# A nanobody against a Flavobacterium RelE/ParE family toxin

The nanobody covered a surface of helices, strands and loops, where an acidic helical patch lay beside exposed hydrophobic side chains. That surface belonged to a type II toxin-antitoxin system RelE/ParE family toxin from Flavobacterium, possibly a single domain of the protein. All structures and binding changes here came from a computational model assessing predicted interfaces, and none was measured.

Target sequence: MVKEVVWSEIAELQIKLISELYELQSSKLKAKNLIKEIVTSSMVLKKFPELGTKQEVYPARNYYYRYILTGHYKLIYFISNQSIVIATVFDTRQNPEKLNIFLNENF

Starting nanobody: EVQLVESGGGLVQPGGSLRLSCVGSGRTSSIESRGWYRQAPGQEPEFLARILFLGTTRYADSVKGRFTISRDLAKSTVYLQMDYLKPEDTAVYYCNARLIRPNGEAWGQGTQVTVSS

Numbering runs sequentially along each chain and follows no antibody scheme. Every substitution was made in the binder, on the best design so far.

## The CDR3 edge and the CDR1 contacts

The first candidate changed asparagine 103 to arginine in CDR3, where the asparagine only grazed target Gln82. With this substitution, the binder ended up with far worse predicted binding. No reliable pose emerged, and so light an original contact did not explain the loss.

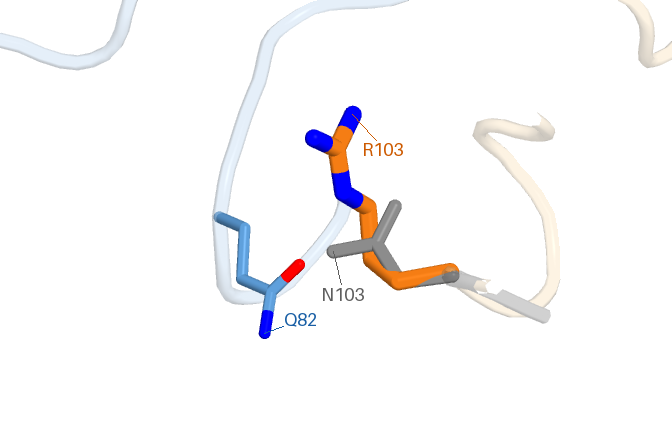
Asparagine 103 to arginine near target Gln82, laid onto the earlier pose, with the old side chain gray, the new one orange and target residues blue, as in all close-ups. Only one of the repeated predictions is pictured each time, with dashes for its possible hydrogen bonds; the text follows the consensus of the predictions, so the two can differ.

Next came threonine 28 to isoleucine, at a CDR1 position with no steady target contact. For this binder, the substitution was predicted to help binding. Ile28 packed against target Ile10, taking over from binder Ser29, and probably covered that hydrophobic side chain better than a small polar residue could. It was carried forward.

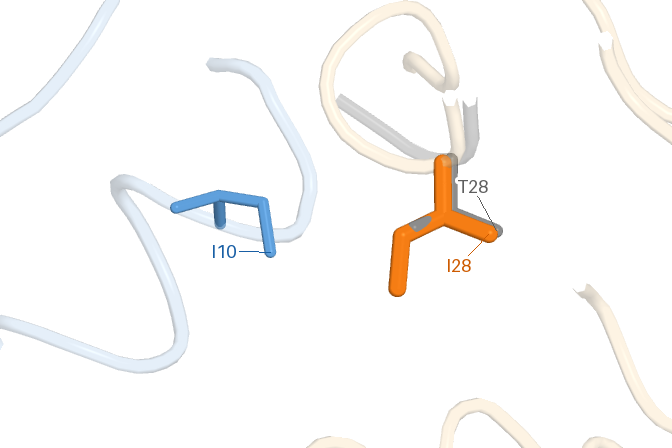
Threonine 28 to isoleucine, with target Ile10.

Serine 29 to leucine was paired with leucine 54 to histidine. The serine had touched target Asn106 and Phe107 and hydrogen-bonded to the Asn106 backbone, while the backbone of Leu54, in CDR2, had bonded to target Glu12. The candidate was predicted to bind far less strongly than the best design so far. Leu29 added packing on target Ile10 and Phe102, but both hydrogen bonds disappeared, and binder Phe53 lost target Ile15. The extra bulk may have shifted the loops, though neither substitution was tested alone.

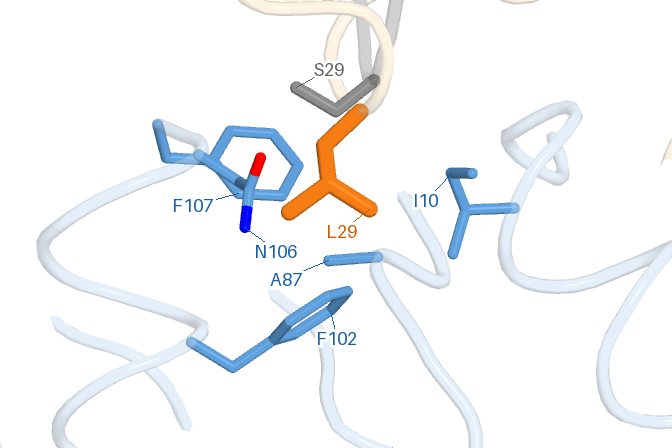
Serine 29 to leucine, with target Ile10, Phe102, Asn106 and Phe107.

## CDR2 and the surface around target Trp7 and Glu12

Another candidate combined arginine 27 to phenylalanine with phenylalanine 53 to tyrosine. Arg27 had only brushed target Asn106, whereas Phe53 had rested against target Trp7, Glu12, Ile15 and Val39. The binder ended up much worse in modelled binding, and it could not be placed with confidence. A tyrosine hydroxyl might fit poorly in that largely hydrophobic site, but the change at 27 could also have contributed.

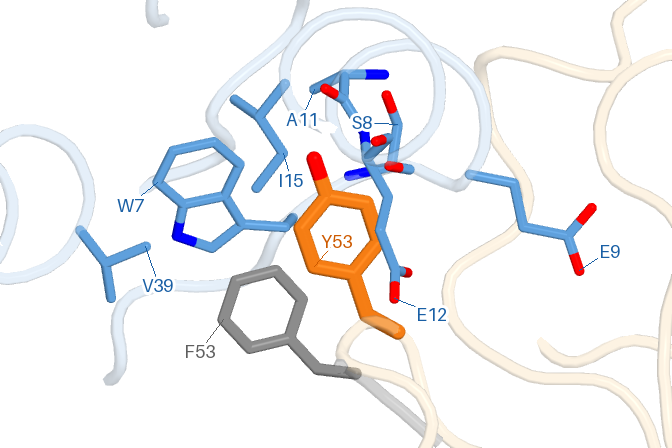
Phenylalanine 53 to tyrosine, laid onto the earlier pose, with target Trp7, Glu12, Ile15 and Val39.

Phenylalanine 53 to tyrosine was also tried with isoleucine 100 to leucine, at a CDR3 position that packed on target Ser8 and Val85. This pair was predicted to hinder binding severely, and it too gave no dependable pose. Suspicion fell on the tyrosine the two candidates shared, without proof.

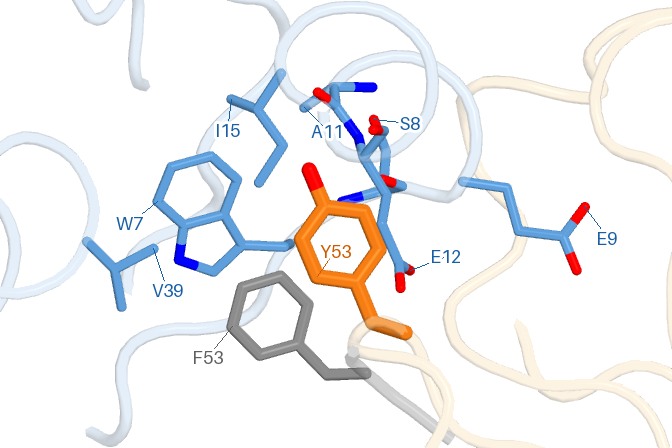
Phenylalanine 53 to tyrosine, laid onto the earlier pose, among target Trp7, Glu12, Ile15 and Val39.

Phenylalanine 53 to glutamate altered the same contact by itself. The candidate was expected to bind less strongly than the best design so far. Glu53 hydrogen-bonded to the backbone of target Trp7 but gave up the ring's packing. That bond probably could not replace the hydrophobic contact, especially with a negative charge brought near target Glu12.

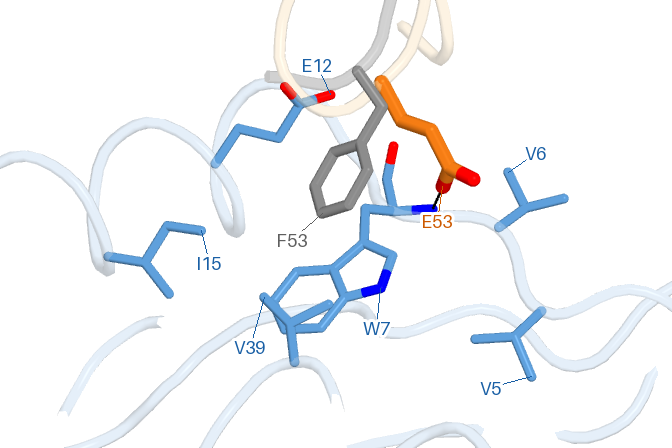
Phenylalanine 53 to glutamate, with target Trp7, Glu12, Ile15 and Val39.

Phenylalanine 53 to isoleucine came with isoleucine 31 to valine. Ile31, in CDR1, had packed on target Glu9 and shared a backbone-to-backbone hydrogen bond with it. Predicted binding ended up far worse, and the pose was uncertain. Both replacements were hydrophobic but smaller, suggesting that size or shape mattered at one or both sites.

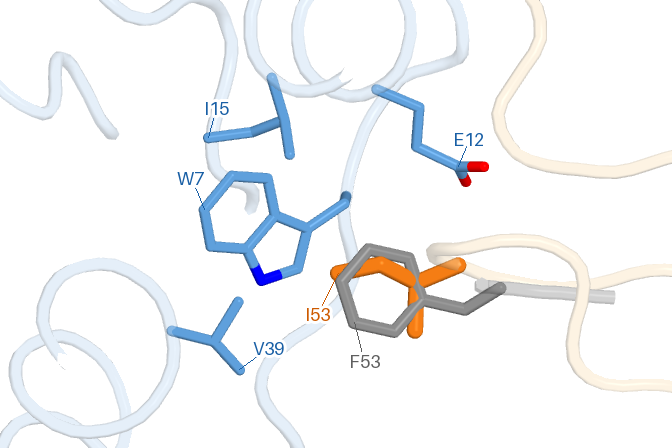
Phenylalanine 53 to isoleucine, with target Trp7, Glu12, Ile15 and Val39.

Arginine 34 to lysine and leucine 54 to glutamine were tested together. Arg34 had formed a salt bridge with target Glu9, and Leu54 had its backbone bond to target Glu12. In the model, the pair helped binding. Both interactions survived, so the contacts did not explain the gain, although glutamine may have suited the acidic surroundings better than leucine. Both substitutions were kept.

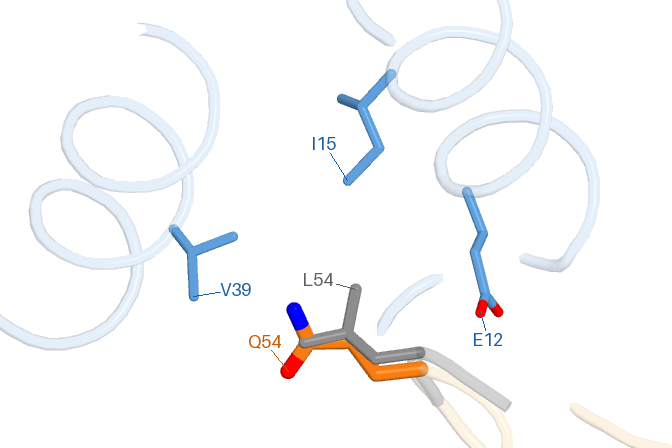
Leucine 54 to glutamine, with target Glu12, Ile15 and Val39.

## The loops facing the target's strands and C-terminus

The next candidate carried serine 29 to glycine and arginine 101 to asparagine. Ser29 had hydrogen-bonded to target Asn106 and packed against it and Phe107. Arg101, in CDR3, had lain against target Tyr63, Tyr65, Phe78 and Phe107, bonding to Tyr65. The candidate was predicted to bind about as strongly as the best design so far. Gly29 made only glancing contacts, while Asn101 bonded to target Tyr63 and packed on Phe78 and Ser80. The new contacts may have offset the lost ones, and the pair was not adopted.

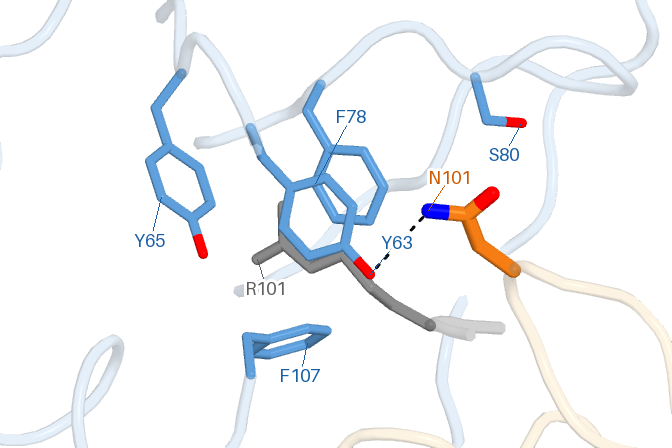
Arginine 101 to asparagine, with target Tyr63, Tyr65, Phe78, Ser80 and Phe107.

Arginine 27 to asparagine was combined with phenylalanine 53 to proline. Arg27 by then bonded to the backbone of target Asn106, and Phe53 still occupied the site beside target Trp7. The binder ended up with much poorer computed binding. Asn27 lost the bond, Pro53 reached only target Val6 and Trp7, and binder Ile28 and Ser29 lost their contacts with target Ile10 and Asn106, respectively. Both CDR1 and CDR2 appeared to have been unsettled.

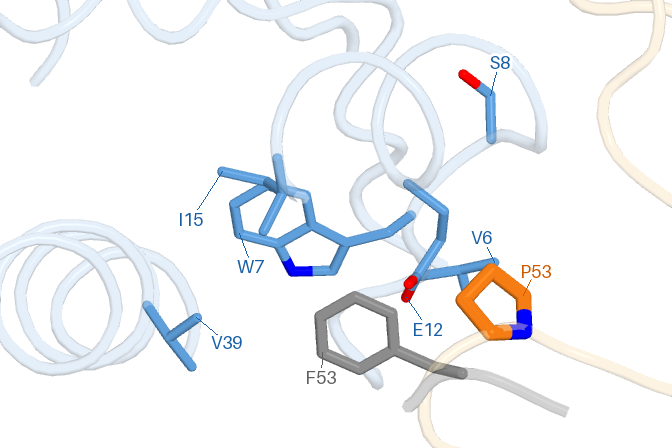
Phenylalanine 53 to proline, with target Val6, Trp7, Glu12, Ile15 and Val39.

Serine 29 to glycine returned, now with isoleucine 100 to valine. Ser29 still met target Asn106 and Phe107, while Ile100 packed on target Ser8, Val85 and Phe107. This combination was predicted to help binding. Gly29 bonded to target Asn106 through its backbone, Val100 kept the Val85 contact, and binder Arg27 gained packing on Asn106. Smaller side chains may have let the loops settle closer, though neither earned separate credit. Both were carried forward.

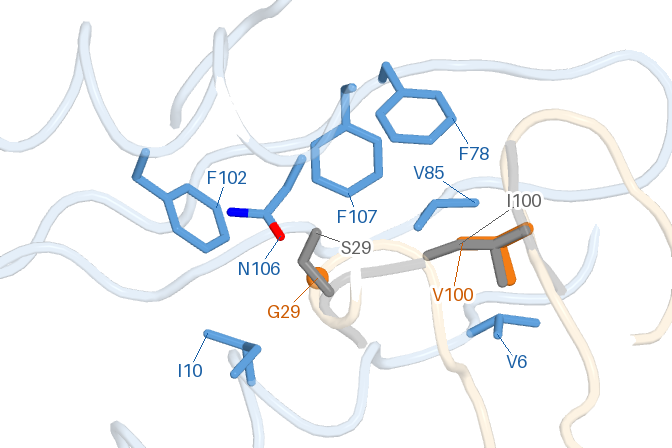
Serine 29 to glycine and isoleucine 100 to valine, with target Val85, Asn106 and Phe107.

## The central contacts from target Val6 to Glu12

Leucine 52 to isoleucine changed a CDR2 residue that scarcely reached target Glu12. Modelled binding was about as strong as for the best design so far. Ile52 remained just as peripheral, which probably explained the small effect, although binder Arg27 lost its packing on target Asn106. The leucine stayed.

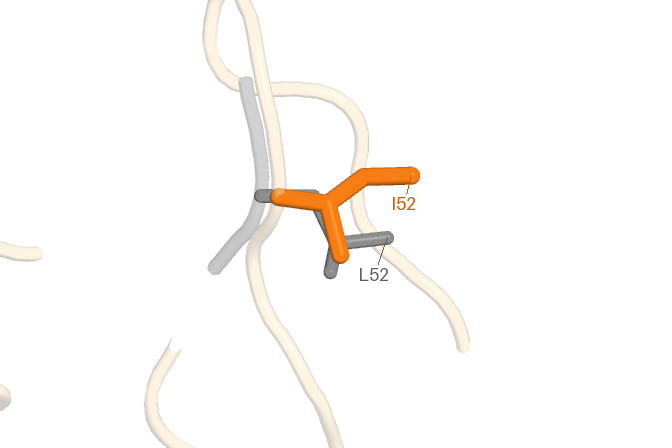
Leucine 52 to isoleucine, with no target residue close enough to be drawn.

Serine 30 to asparagine accompanied glutamate 32 to leucine in CDR1. The serine had lightly touched target Asn106 and Phe107, and the glutamate had packed on target Val6. The binder ended up with better predicted binding. Asn30 hydrogen-bonded to target Tyr63, and Leu32 gave Val6 a hydrophobic partner while removing a negative charge near an acidic patch. Either could have helped. Binder Arg27 gained packing and a hydrogen bond with target Phe107, though it approached the like-charged target Arg61. Binder Gly29 lost a bond to Asn106, and binder Arg101 left Phe107. Both substitutions were retained.

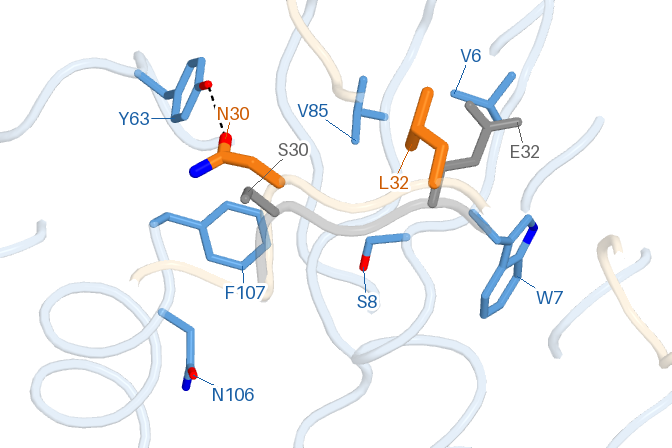
Glutamate 32 to leucine and serine 30 to asparagine, with target Val6, Tyr63, Asn106 and Phe107.

Isoleucine 31 to threonine was tested alone, at the residue that packed on target Glu9 and bonded to its backbone. The substitution was predicted to hinder binding greatly. Thr31 kept both interactions, so the contacts offered no explanation. Isoleucine's hydrophobic bulk may have supported the shape of CDR1, which would also fit the earlier candidate containing valine there.

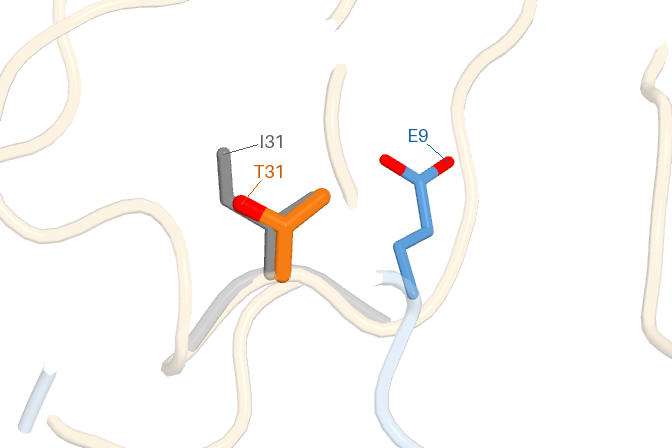
Isoleucine 31 to threonine, with target Glu9.

Lysine 34 to glutamate was paired with phenylalanine 53 to proline. Lys34 had held target Glu9 by a salt bridge and a backbone hydrogen bond, and Phe53 had packed on target Trp7, Glu12 and Val39. The candidate was expected to bind far less strongly than the best design so far, and no credible pose was found. Repulsion from Glu9 and loss of the ring were both plausible causes.

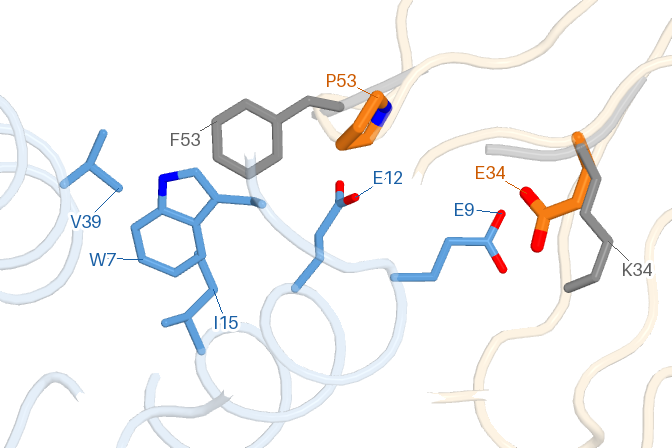
Phenylalanine 53 to proline and lysine 34 to glutamate, laid onto the earlier pose, with target Trp7, Glu9, Glu12 and Val39.

Glycine 29 to serine came with leucine 32 to valine. The glycine had shared a backbone-to-backbone bond with target Asn106, and the leucine had covered target Val6. Computed binding ended up worse. Ser29 bonded to the Asn106 backbone and packed on Asn106 and Phe107, and Val32 still touched Val6, but binder Arg27 lost its hold on target Phe107. The serine may have displaced Arg27, or the shorter valine may have covered Val6 less well.

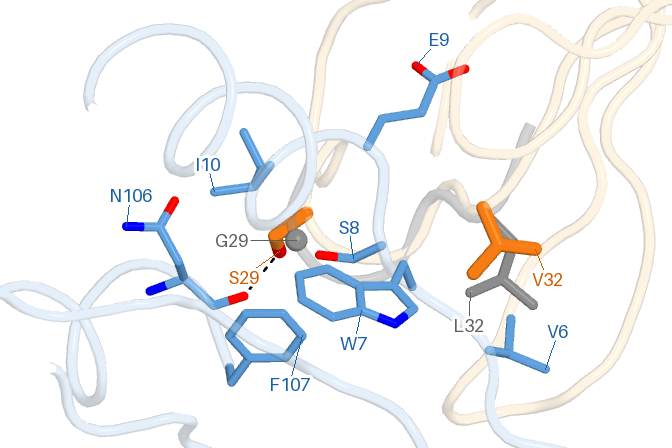
Glycine 29 to serine and leucine 32 to valine, with target Val6, Asn106 and Phe107.

Leucine 32 to arginine was combined with valine 100 to methionine. Leu32 had packed on target Val6, and Val100 on target Tyr63, Phe78 and Val85. The pair was predicted to hinder binding badly. Arg32 traded Val6 for a salt bridge with target Glu4, Met100 lay against target Val6, Trp7, Ser8 and Val85, and binder Lys34 lost its backbone bond to target Glu9. The longer side chains probably disturbed the fit more than the new salt bridge could repay.

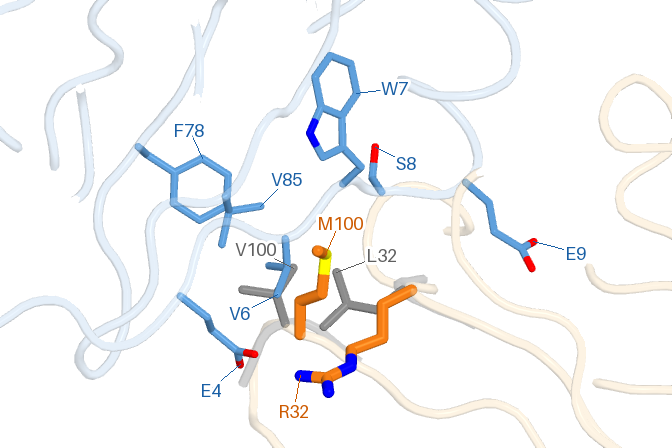
Valine 100 to methionine and leucine 32 to arginine, with target Glu4, Val6, Trp7, Phe78 and Val85.

## The resulting interface

The best design overall was the candidate that introduced Asn30 and Leu32, and it also carried Ile28, Gly29, Lys34, Gln54 and Val100. It was predicted to bind far better than the starting nanobody, with a confidently modelled interface.

Final nanobody: EVQLVESGGGLVQPGGSLRLSCVGSGRIGNILSKGWYRQAPGQEPEFLARILFQGTTRYADSVKGRFTISRDLAKSTVYLQMDYLKPEDTAVYYCNARLVRPNGEAWGQGTQVTVSS

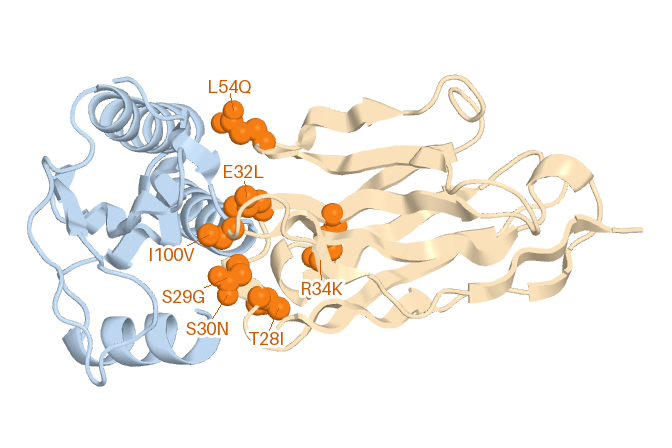
The final complex, with the target pale blue, the binder pale orange and side chains that differ from the start shown as orange spheres.

## What the target wanted from a binder

The predictions favored hydrophobic cover for the target's exposed nonpolar residues: binder Phe53 against Trp7 and Val39, Ile28 against Ile10, Leu32 against Val6, and a compact Val100 against Phe78 and Val85. At the acidic helix, they favored a positive side chain at binder 34 facing target Glu9, with Ile31 alongside. Every candidate retained framework Arg71 and Leu73, which met target Glu12 in the final design, where the Gln54 backbone also bonded to it. Near the target's C-terminus, the favored arrangement had glycine at binder 29, Arg27 reaching target Phe107 and Asn30 bonding to target Tyr63. The preferences at 29, 30, 32, 34, 54 and 100 rested on paired substitutions.

The clearest changes to avoid were glutamate at binder 53, threonine at 31 and arginine at 103, each of which weakened predicted binding alone. Every other candidate that replaced Phe53 also fared poorly, as did pairs that included a bulky residue at 29, a negative charge at 34, or long side chains at 32 and 100.